The target is thioredoxin from Betaproteobacteria.

Target sequence: MAIGYKTMPPQPPDYGSGPAVLEFGVDWCSHCRGAQESIGQVLGGVAGLAHYRIEDGPGRPLGRAFKIKRWPTLVFLHDGREVERLVRPVGVEPIREALDKALHPPAADDKAAAAL

Starting nanobody (VHH) binder, numbered sequentially along the chain: QVQLQESGGGLVQAGGSLRLSCAASGSISDFKYVGWYRQAPGKEREQVAGIAIIGATRYADSVKGRFTISRDNDTVYLQMNSLKPEDTAVYYCAASDDDGSYSPDEMAYWGQGTQVTVSS

Backbone model:
Amino acid sequence: MAIGYKTMPPQPPDYGSGPAVLEFGVDWCSHCRGAQESIGQVLGGVAGLAHYRIEDGPGRPLGRAFKIKRWPTLVFLHDGREVERLVRPVGVEPIREALDKALHPPAADDKAAAAL
Amino acid sequence: QVQLQESGGGLVQAGGSLRLSCAASGSISDFKYVGWYRQAPGKEREQVAGIAIIGATRYADSVKGRFTISRDNDTVYLQMNSLKPEDTAVYYCAASDDDGSYSPDEMAYWGQGTQVTVSS
């Protein structure tokens, strides 16, 4: 089965509210295939999570905008703001930690509240 | 040790065509990814086109529709049509055992380069 990286990327509003994960790669990349079990185990555990698989390469606009160099790269967002990225993550734990940041983002306005 | 060798460069008038070839001292099919890169004077080396071992291809926007990368068993080619003076550069073949990047920083082996000069 193909992983399902899409040539038509999501538009900014699609990942501009709440948690989102942009996964950059290509279906034929061995690193991308090797990561799918860990990615699926962690991201599949969050119902309704905005998770986009975006095909990358030279001339792909979203990959160029996020300056993607290696596949897979997972960019974790909250309200359109990148809170973490992982390049070729190994195992579930780094993905789980990054996902938690997208679900419970650090924000400058929340620093005073967190101090309590 | 693996060595890559480019051929087919030269001088051509704008609108003309050239075909570059890249051969390896071993087998070119031993690599998961082969790319063509170019470097004009005073500029950084940039990818022009790439081909994965399974046949998938990618192109820089500046050459889409004009350049075609291809391979047979022993050789990777770059067909360059509708050449422009802006295409003037040294063209390099590069290869990687890593099918998960196309960046010049990620290429393991490089050829010596072949000059392409496009006159106006």

All structures and binding outcomes described here are computational predictions, and none comes from an assay.

## Design 1: Y59P

Y59P replaces a tyrosine in the binder's CDR2 that only grazes target Pro58. Predicted binding rises, and this design replaces the starting binder as the baseline. Pro59 makes no lasting contact with the target, so its own contacts do not explain the gain. Proline restricts the backbone and may act by reshaping the loop.

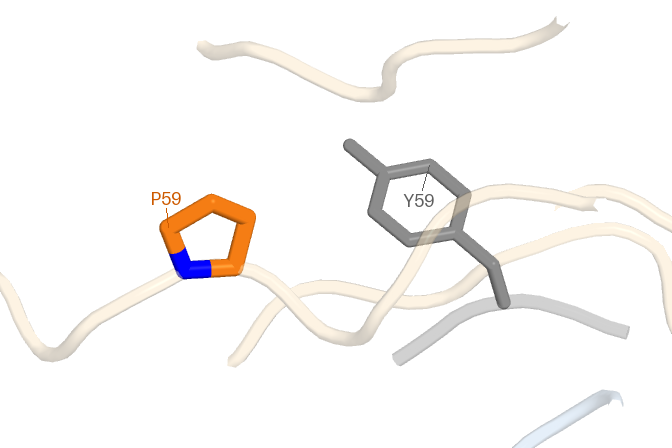
Y59P, with the old binder overlaid on the new pose, the old side chain gray and the new one orange; target residues, blue in other close-ups, are too distant to be drawn. In every panel, a dashed line is a polar contact in that particular model; the description keeps to bonds found in a majority of the models.

## Design 2: R58V, D99V, Y102L

R58V alters CDR2, where Arg58 now just brushes target Trp28, while D99V and Y102L alter CDR3. Binder Asp99 rests against target Cys29 and Ser30 and hydrogen-bonds to the serine's backbone and side chain. Binder Tyr102 contacts target Gly57 and Trp71 and hydrogen-bonds to target Arg64. With these mutations, the binder is expected to bind far worse, and the baseline stands. No reliable bound arrangement emerges. Neither new CDR3 side chain can form hydrogen bonds, a plausible cause, although the individual effects cannot be separated.

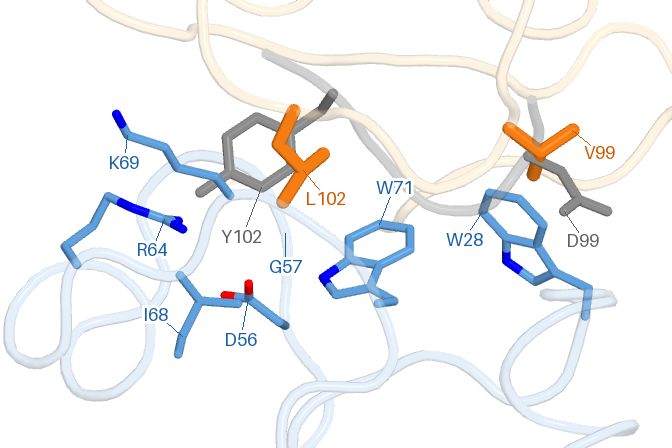
Y102L and D99V, shown with target residues including Trp28, Gly57, Arg64 and Trp71.

## Design 3: S101T

S101T adds a methyl group to a CDR3 serine that hydrogen-bonds to the backbone of target Lys69. The mutation is predicted to be roughly neutral for binding and is not kept. Thr101 makes the same bond, suggesting that the methyl is tolerated but adds little.

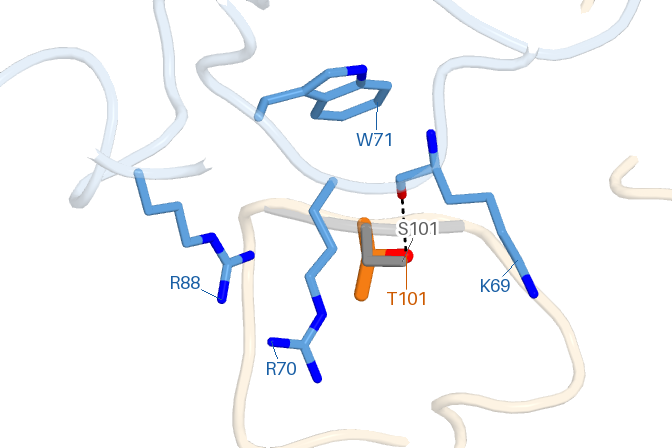
S101T, shown with target Lys69, Arg70, Trp71 and Arg88.

## Design 4: G50L, T57E, D99Y

G50L and T57E change CDR2, where Gly50 has no persistent target contact and Thr57 lies against target Trp28. D99Y replaces the CDR3 aspartate bonded to target Ser30. Benchmarked against the baseline, the variant ranks far lower for predicted binding and is discarded. It cannot be placed on the target with confidence. Loss of the Ser30 bonds, added bulk or a new charge beside Trp28 could each contribute.

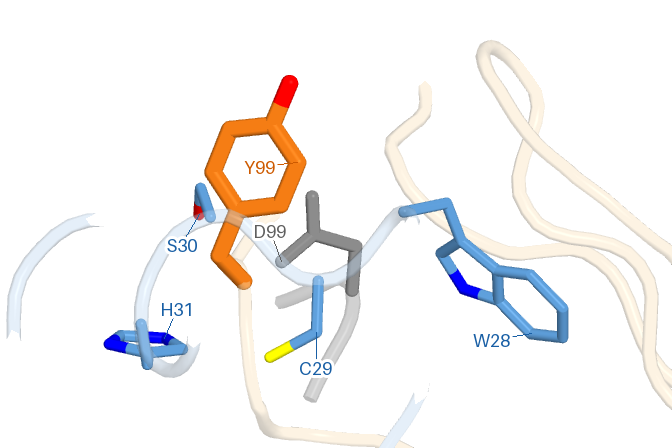
D99Y, with the variant overlaid on the earlier design's pose, beside target Trp28, Cys29, Ser30 and His31.

## Design 5: D98N, D99H, S103A

D98N, D99H and S103A all fall in CDR3. Asp98 hydrogen-bonds to target His31 and forms a salt bridge with target Arg88, Asp99 holds target Ser30, and Ser103 lightly touches target Lys69. In the predictions, this form performs far worse than the baseline, which is retained. Its binding geometry is uncertain. Removing neighbouring carboxylates may undo the loop's polar attachment, but this design isolates no single mutation.

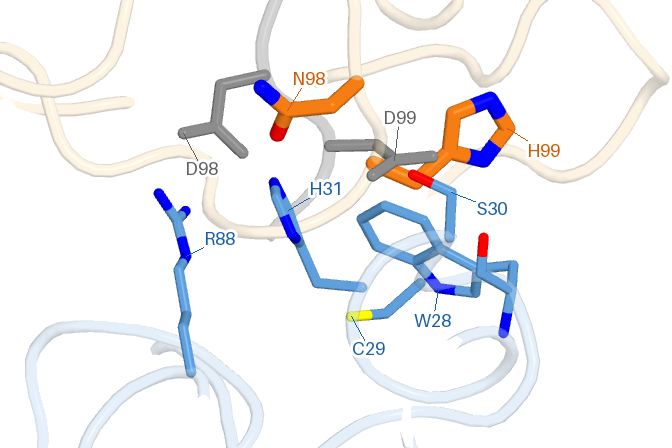
D99H and D98N, shown with target Trp28, Cys29, Ser30, His31 and Arg88.

## Design 6: G100S

G100S adds a side chain to a CDR3 glycine whose backbone hydrogen-bonds to target Arg88 and to the backbone of target Trp71. The mutation compromises predicted affinity and is dropped. Ser100 keeps those bonds, contacts target Cys29 and His31, and bonds to the target backbone at Ser30 and His31. However, binder Asp98 loses its bond to His31. Even a small side chain may crowd this site enough to outweigh the added contacts.

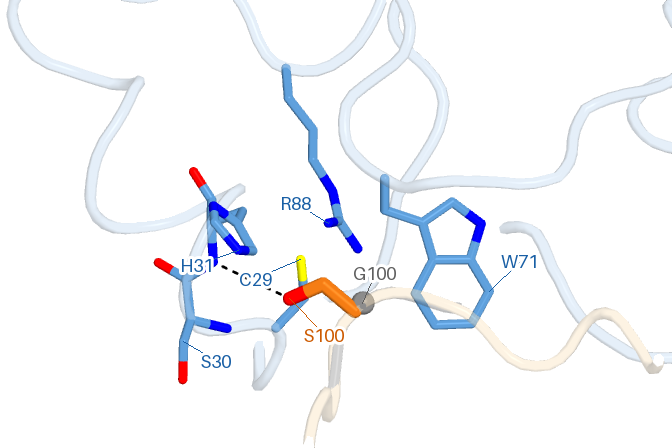
G100S, shown with target Cys29, Ser30, His31, Trp71 and Arg88.

## Design 7: D99L

D99L changes only the CDR3 aspartate that sits against target Cys29 and bonds to target Ser30. Computed binding drops sharply, leaving the baseline unchanged. No dependable complex is obtained. Leucine is branched like aspartate but nonpolar, so the loss probably reflects a need for the carboxylate's hydrogen bonds.

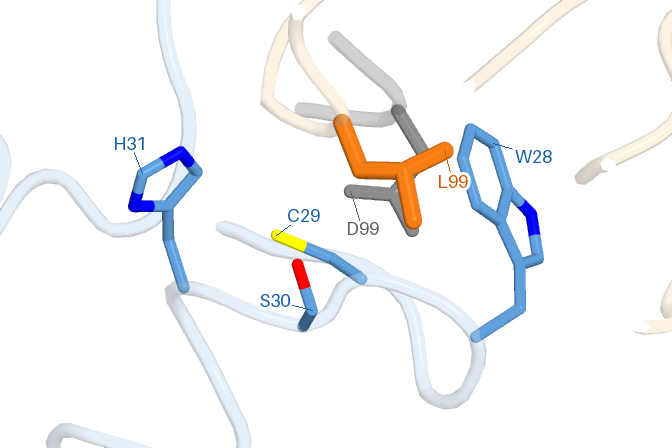
D99L, shown with target Trp28, Cys29, Ser30 and His31.

## Design 8: D98K

D98K reverses the charge of the CDR3 residue paired with target His31 and Arg88. If this mutation is made, the binder is predicted to bind much worse, so it is not adopted. The variant has no well-defined position on the target. A longer, positively charged side chain would likely be repelled by Arg88.

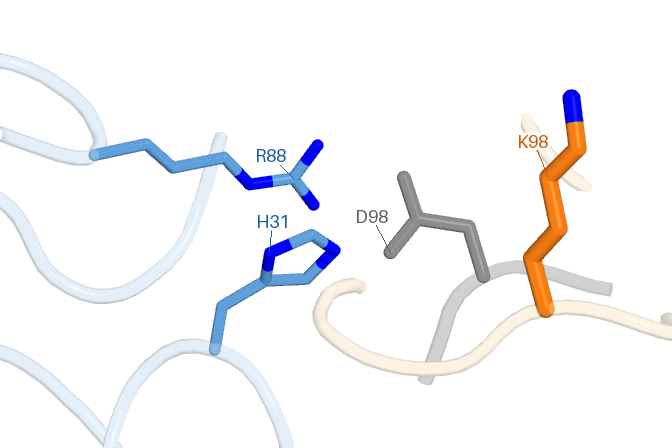
D98K, shown with target His31 and Arg88.

## Design 9: R58H, D99M, Y102P

R58H replaces the CDR2 arginine that skims target Trp28. In CDR3, D99M removes the partner of target Ser30, and Y102P removes the tyrosine that meets target Gly57, Arg64 and Trp71. Together they severely hinder modelled binding, and none is kept. No trustworthy bound structure results. Lost hydrogen bonds and a proline-constrained CDR3 are both plausible causes, which this combination cannot distinguish.

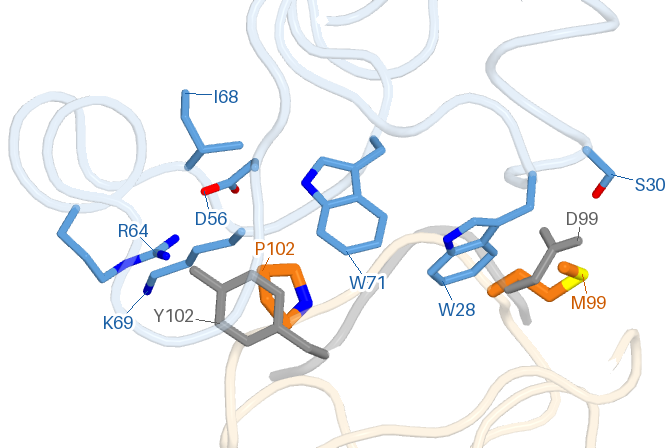
D99M and Y102P, shown with target residues including Trp28, Ser30, Arg64 and Trp71.

## Design 10: D99E

D99E lengthens the CDR3 side chain bonded to target Ser30 by one methylene while preserving its charge. Compared with the baseline, the variant ranks far lower for computed binding and is rejected. Its placement on the target is unresolved. Negative charge alone appears insufficient. Ser30 begins a helix, where exposed backbone amides favor a precisely placed acceptor, and glutamate probably reaches too far.

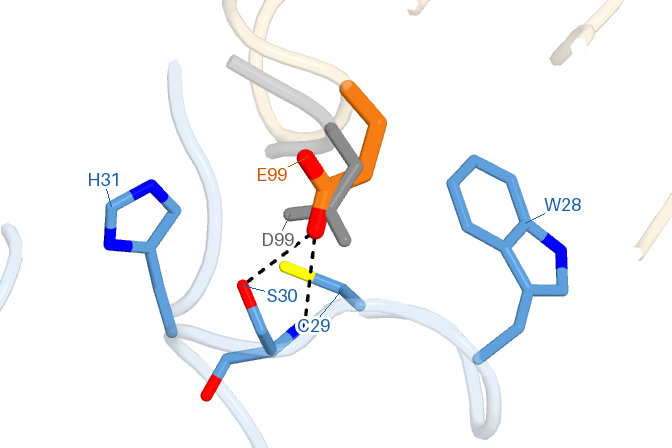
D99E, shown with target Trp28, Cys29, Ser30 and His31.

## Design 11: R58M

R58M puts a flexible, nonpolar side chain in place of the CDR2 arginine that has only marginal contact with target Trp28. This form is predicted to outperform the baseline and is carried forward alongside Y59P. Met58 settles against target Gly57, Pro58 and Trp71, and binder Tyr102 gains a hydrogen bond to the Gly57 backbone. This largely nonpolar patch probably suits methionine better than a charged group.

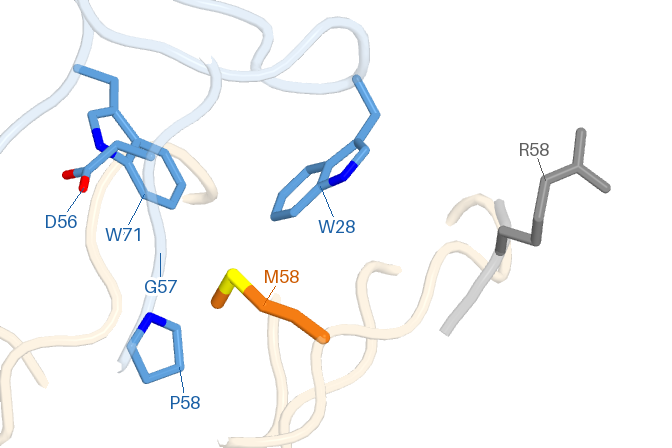
R58M, with the old binder overlaid on the new pose, beside target Trp28, Asp56, Gly57, Pro58 and Trp71.

## Design 12: D99L

D99L recurs in the Met58 baseline, where binder Asp99 contacts target Trp28 as well as Cys29 and Ser30. The mutation greatly compromises predicted affinity and is not retained. Leu99 touches only Trp28, and the bonds to Ser30 disappear. Binder Asp61 gains a main-chain hydrogen bond with target Pro58, which apparently cannot compensate.

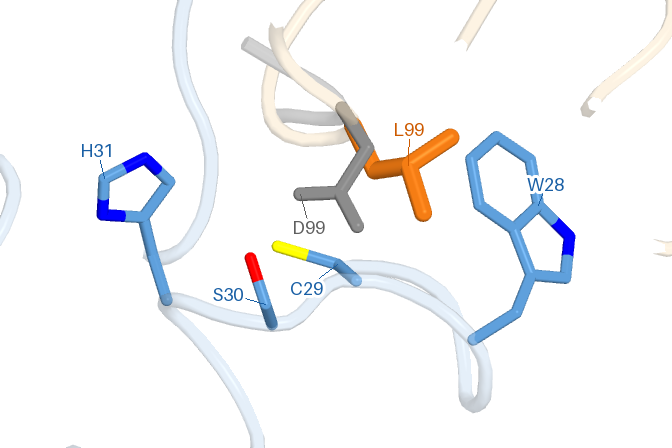
D99L, shown beside target Trp28, Cys29, Ser30 and His31.

## Design 13: S103F

S103F places an aromatic ring at a CDR3 position that now has no stable target contact. Predicted binding rises, and the mutation joins the baseline. Phe103 lies against target Lys69, while binder Glu106 gains both packing and a salt bridge with that lysine. The ring may cover the lysine's hydrocarbon stem and help orient its charged tip toward the glutamate.

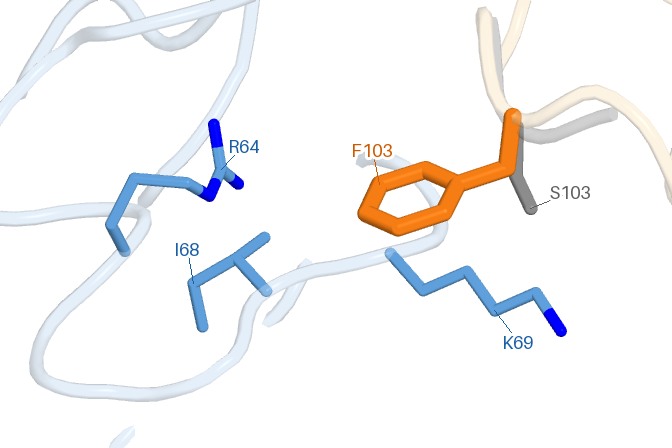
S103F, shown with target Arg64, Ile68 and Lys69.

## Design 14: D98N

D98N neutralizes the CDR3 aspartate that hydrogen-bonds to target His31 and pairs with the charge of target Arg88. With this mutation, the binder is expected to bind about equally well, and the baseline keeps Asp98. Asn98 hydrogen-bonds to both target residues, suggesting that a neutral acceptor of similar size can stand in for the carboxylate.

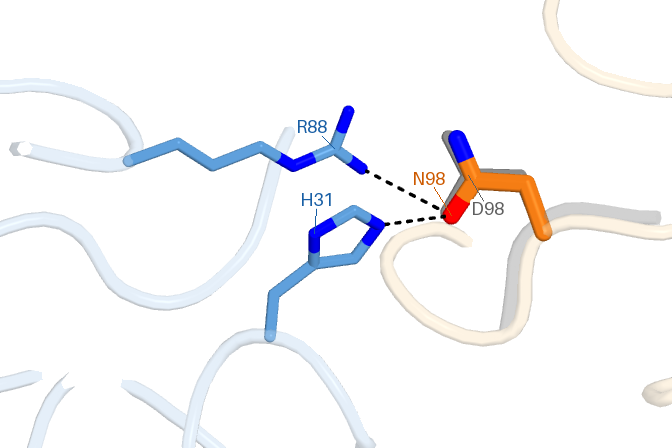
D98N, shown with target His31 and Arg88.

## Design 15: I54T, A56D, D98N

I54T and A56D introduce polar groups at CDR2 positions that rest on target Trp28, and D98N again changes the partner of target His31 and Arg88. The combination helps predicted binding, and all three mutations enter the baseline. In the binder, Thr54 only grazes Trp28, Asp56 stays against it, and Asn98 bonds to His31 and Arg88. Because D98N alone is about neutral, the gain presumably involves one or both CDR2 mutations, but the contacts do not explain it.

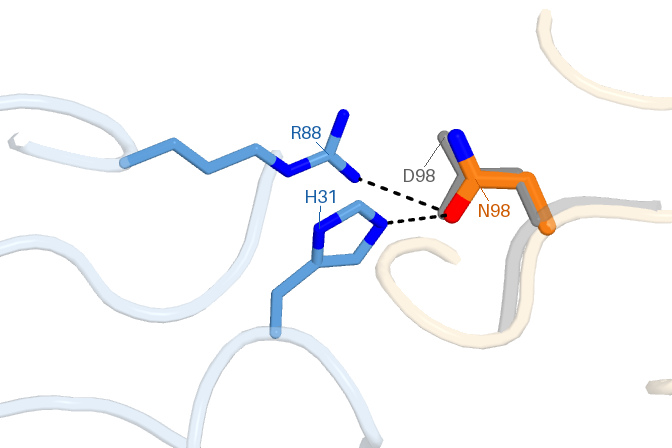
D98N, shown beside target His31 and Arg88.

## Design 16: F103S

F103S restores the original CDR3 serine, removing the ring that lies against target Lys69. Set against the baseline, the variant ranks lower for predicted binding, so Phe103 stays. Ser103 hardly reaches Lys69, and binder Glu106 also loses its packing there. This supports the inference that the ring helps organize contacts around the lysine.

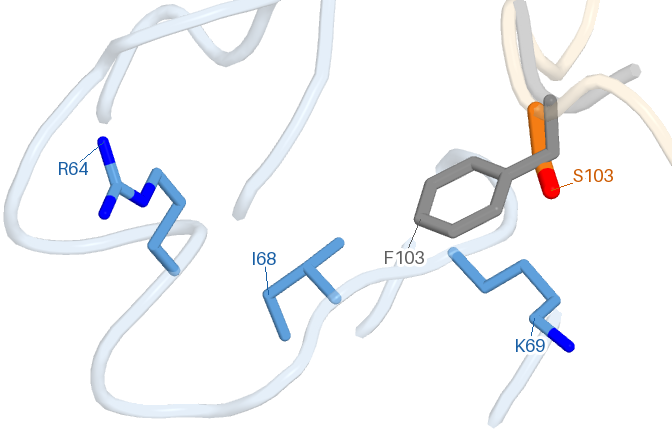
F103S, shown with target Arg64, Ile68 and Lys69.

## Design 17: Y102W

Y102W enlarges the CDR3 residue that contacts target Gly57, Pro58 and Trp71 and hydrogen-bonds to target Arg64 and the Gly57 backbone. As modelled, this form performs worse than the baseline and is set aside. Trp102 lies against all of these residues but makes neither hydrogen bond, and binder Met58 loses its packing against target Trp28. A larger ring seems a poor exchange for the tyrosine hydroxyl.

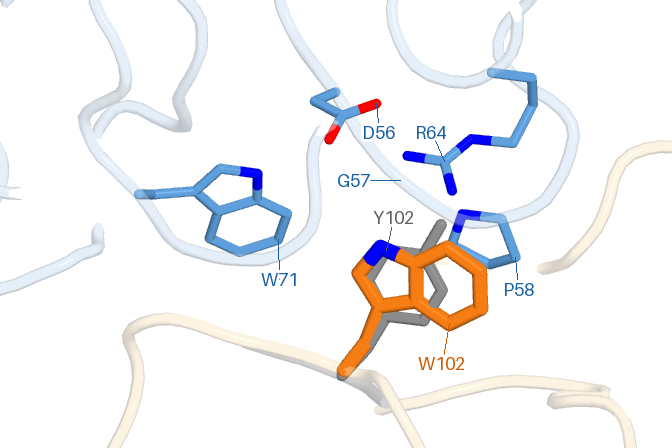
Y102W, shown with target Asp56, Gly57, Pro58, Arg64 and Trp71.

## Design 18: D99Q

D99Q substitutes a longer, neutral amide for the CDR3 aspartate that contacts target Trp28 and Cys29 and bonds to target Ser30. The mutation severely weakens predicted affinity, and the baseline is unchanged. Gln99 retains only the Trp28 contact, and binder Asn98 loses its bond to target Arg88. As with leucine and glutamate, the likely reason is that the site needs both the short reach and the carboxylate of aspartate.

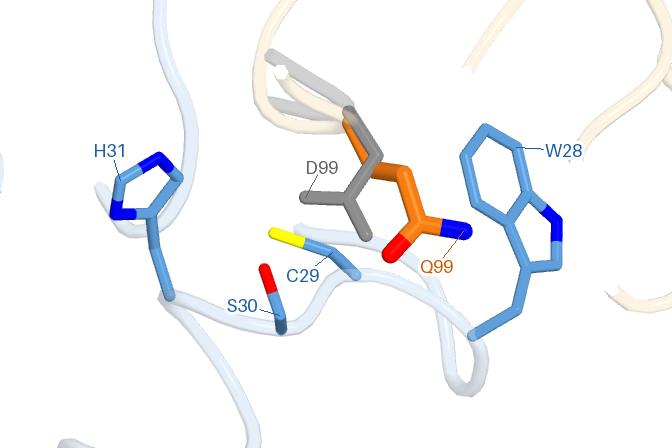
D99Q, shown with target Trp28, Cys29, Ser30 and His31.

## Final design and target preferences

Design 15 is the best overall, carrying I54T, A56D, R58M, Y59P, D98N and S103F. It is predicted to bind far better than the starting binder, and its interface is modelled with confidence.

Final sequence: QVQLQESGGGLVQAGGSLRLSCAASGSISDFKYVGWYRQAPGKEREQVAGIAITGDTMPADSVKGRFTISRDNDTVYLQMNSLKPEDTAVYYCAASDNDGSYFPDEMAYWGQGTQVTVSS

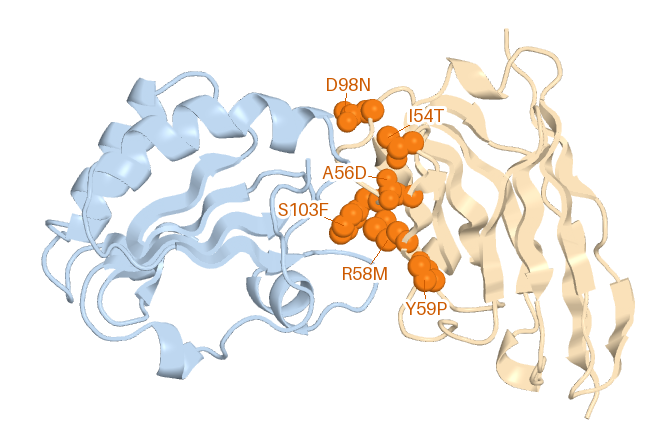
The whole final complex, with the target pale blue, the binder pale orange and side chains that differ from the start as orange spheres.

The predictions favor an interface carried mainly by the binder's CDR3. Position 99 calls for aspartate, bonded to target Ser30. Position 98 accepts aspartate or asparagine facing target His31 and Arg88, and glycine at 100 suits the close backbone pairing with target Trp71. Serine or threonine serves at 101, against the backbone of target Lys69. Tyrosine at 102 combines ring packing with hydrogen bonds to target Gly57 and Arg64. Phenylalanine at 103 covers target Lys69, while binder Asp105 and Glu106, neither of them varied, form salt bridges with target Lys69 and Arg70, respectively.

In CDR2, the predictions favor nonpolar methionine at 58 against target Trp28, Pro58 and Trp71, followed by proline at 59. Binder Thr54 and Asp56 are supported only as part of a combination. The computed outcomes argue against replacing binder Asp99, even with glutamate, and against a positive charge at 98, a side chain at 100, loss of the hydroxyl at 102 or a return to serine at 103.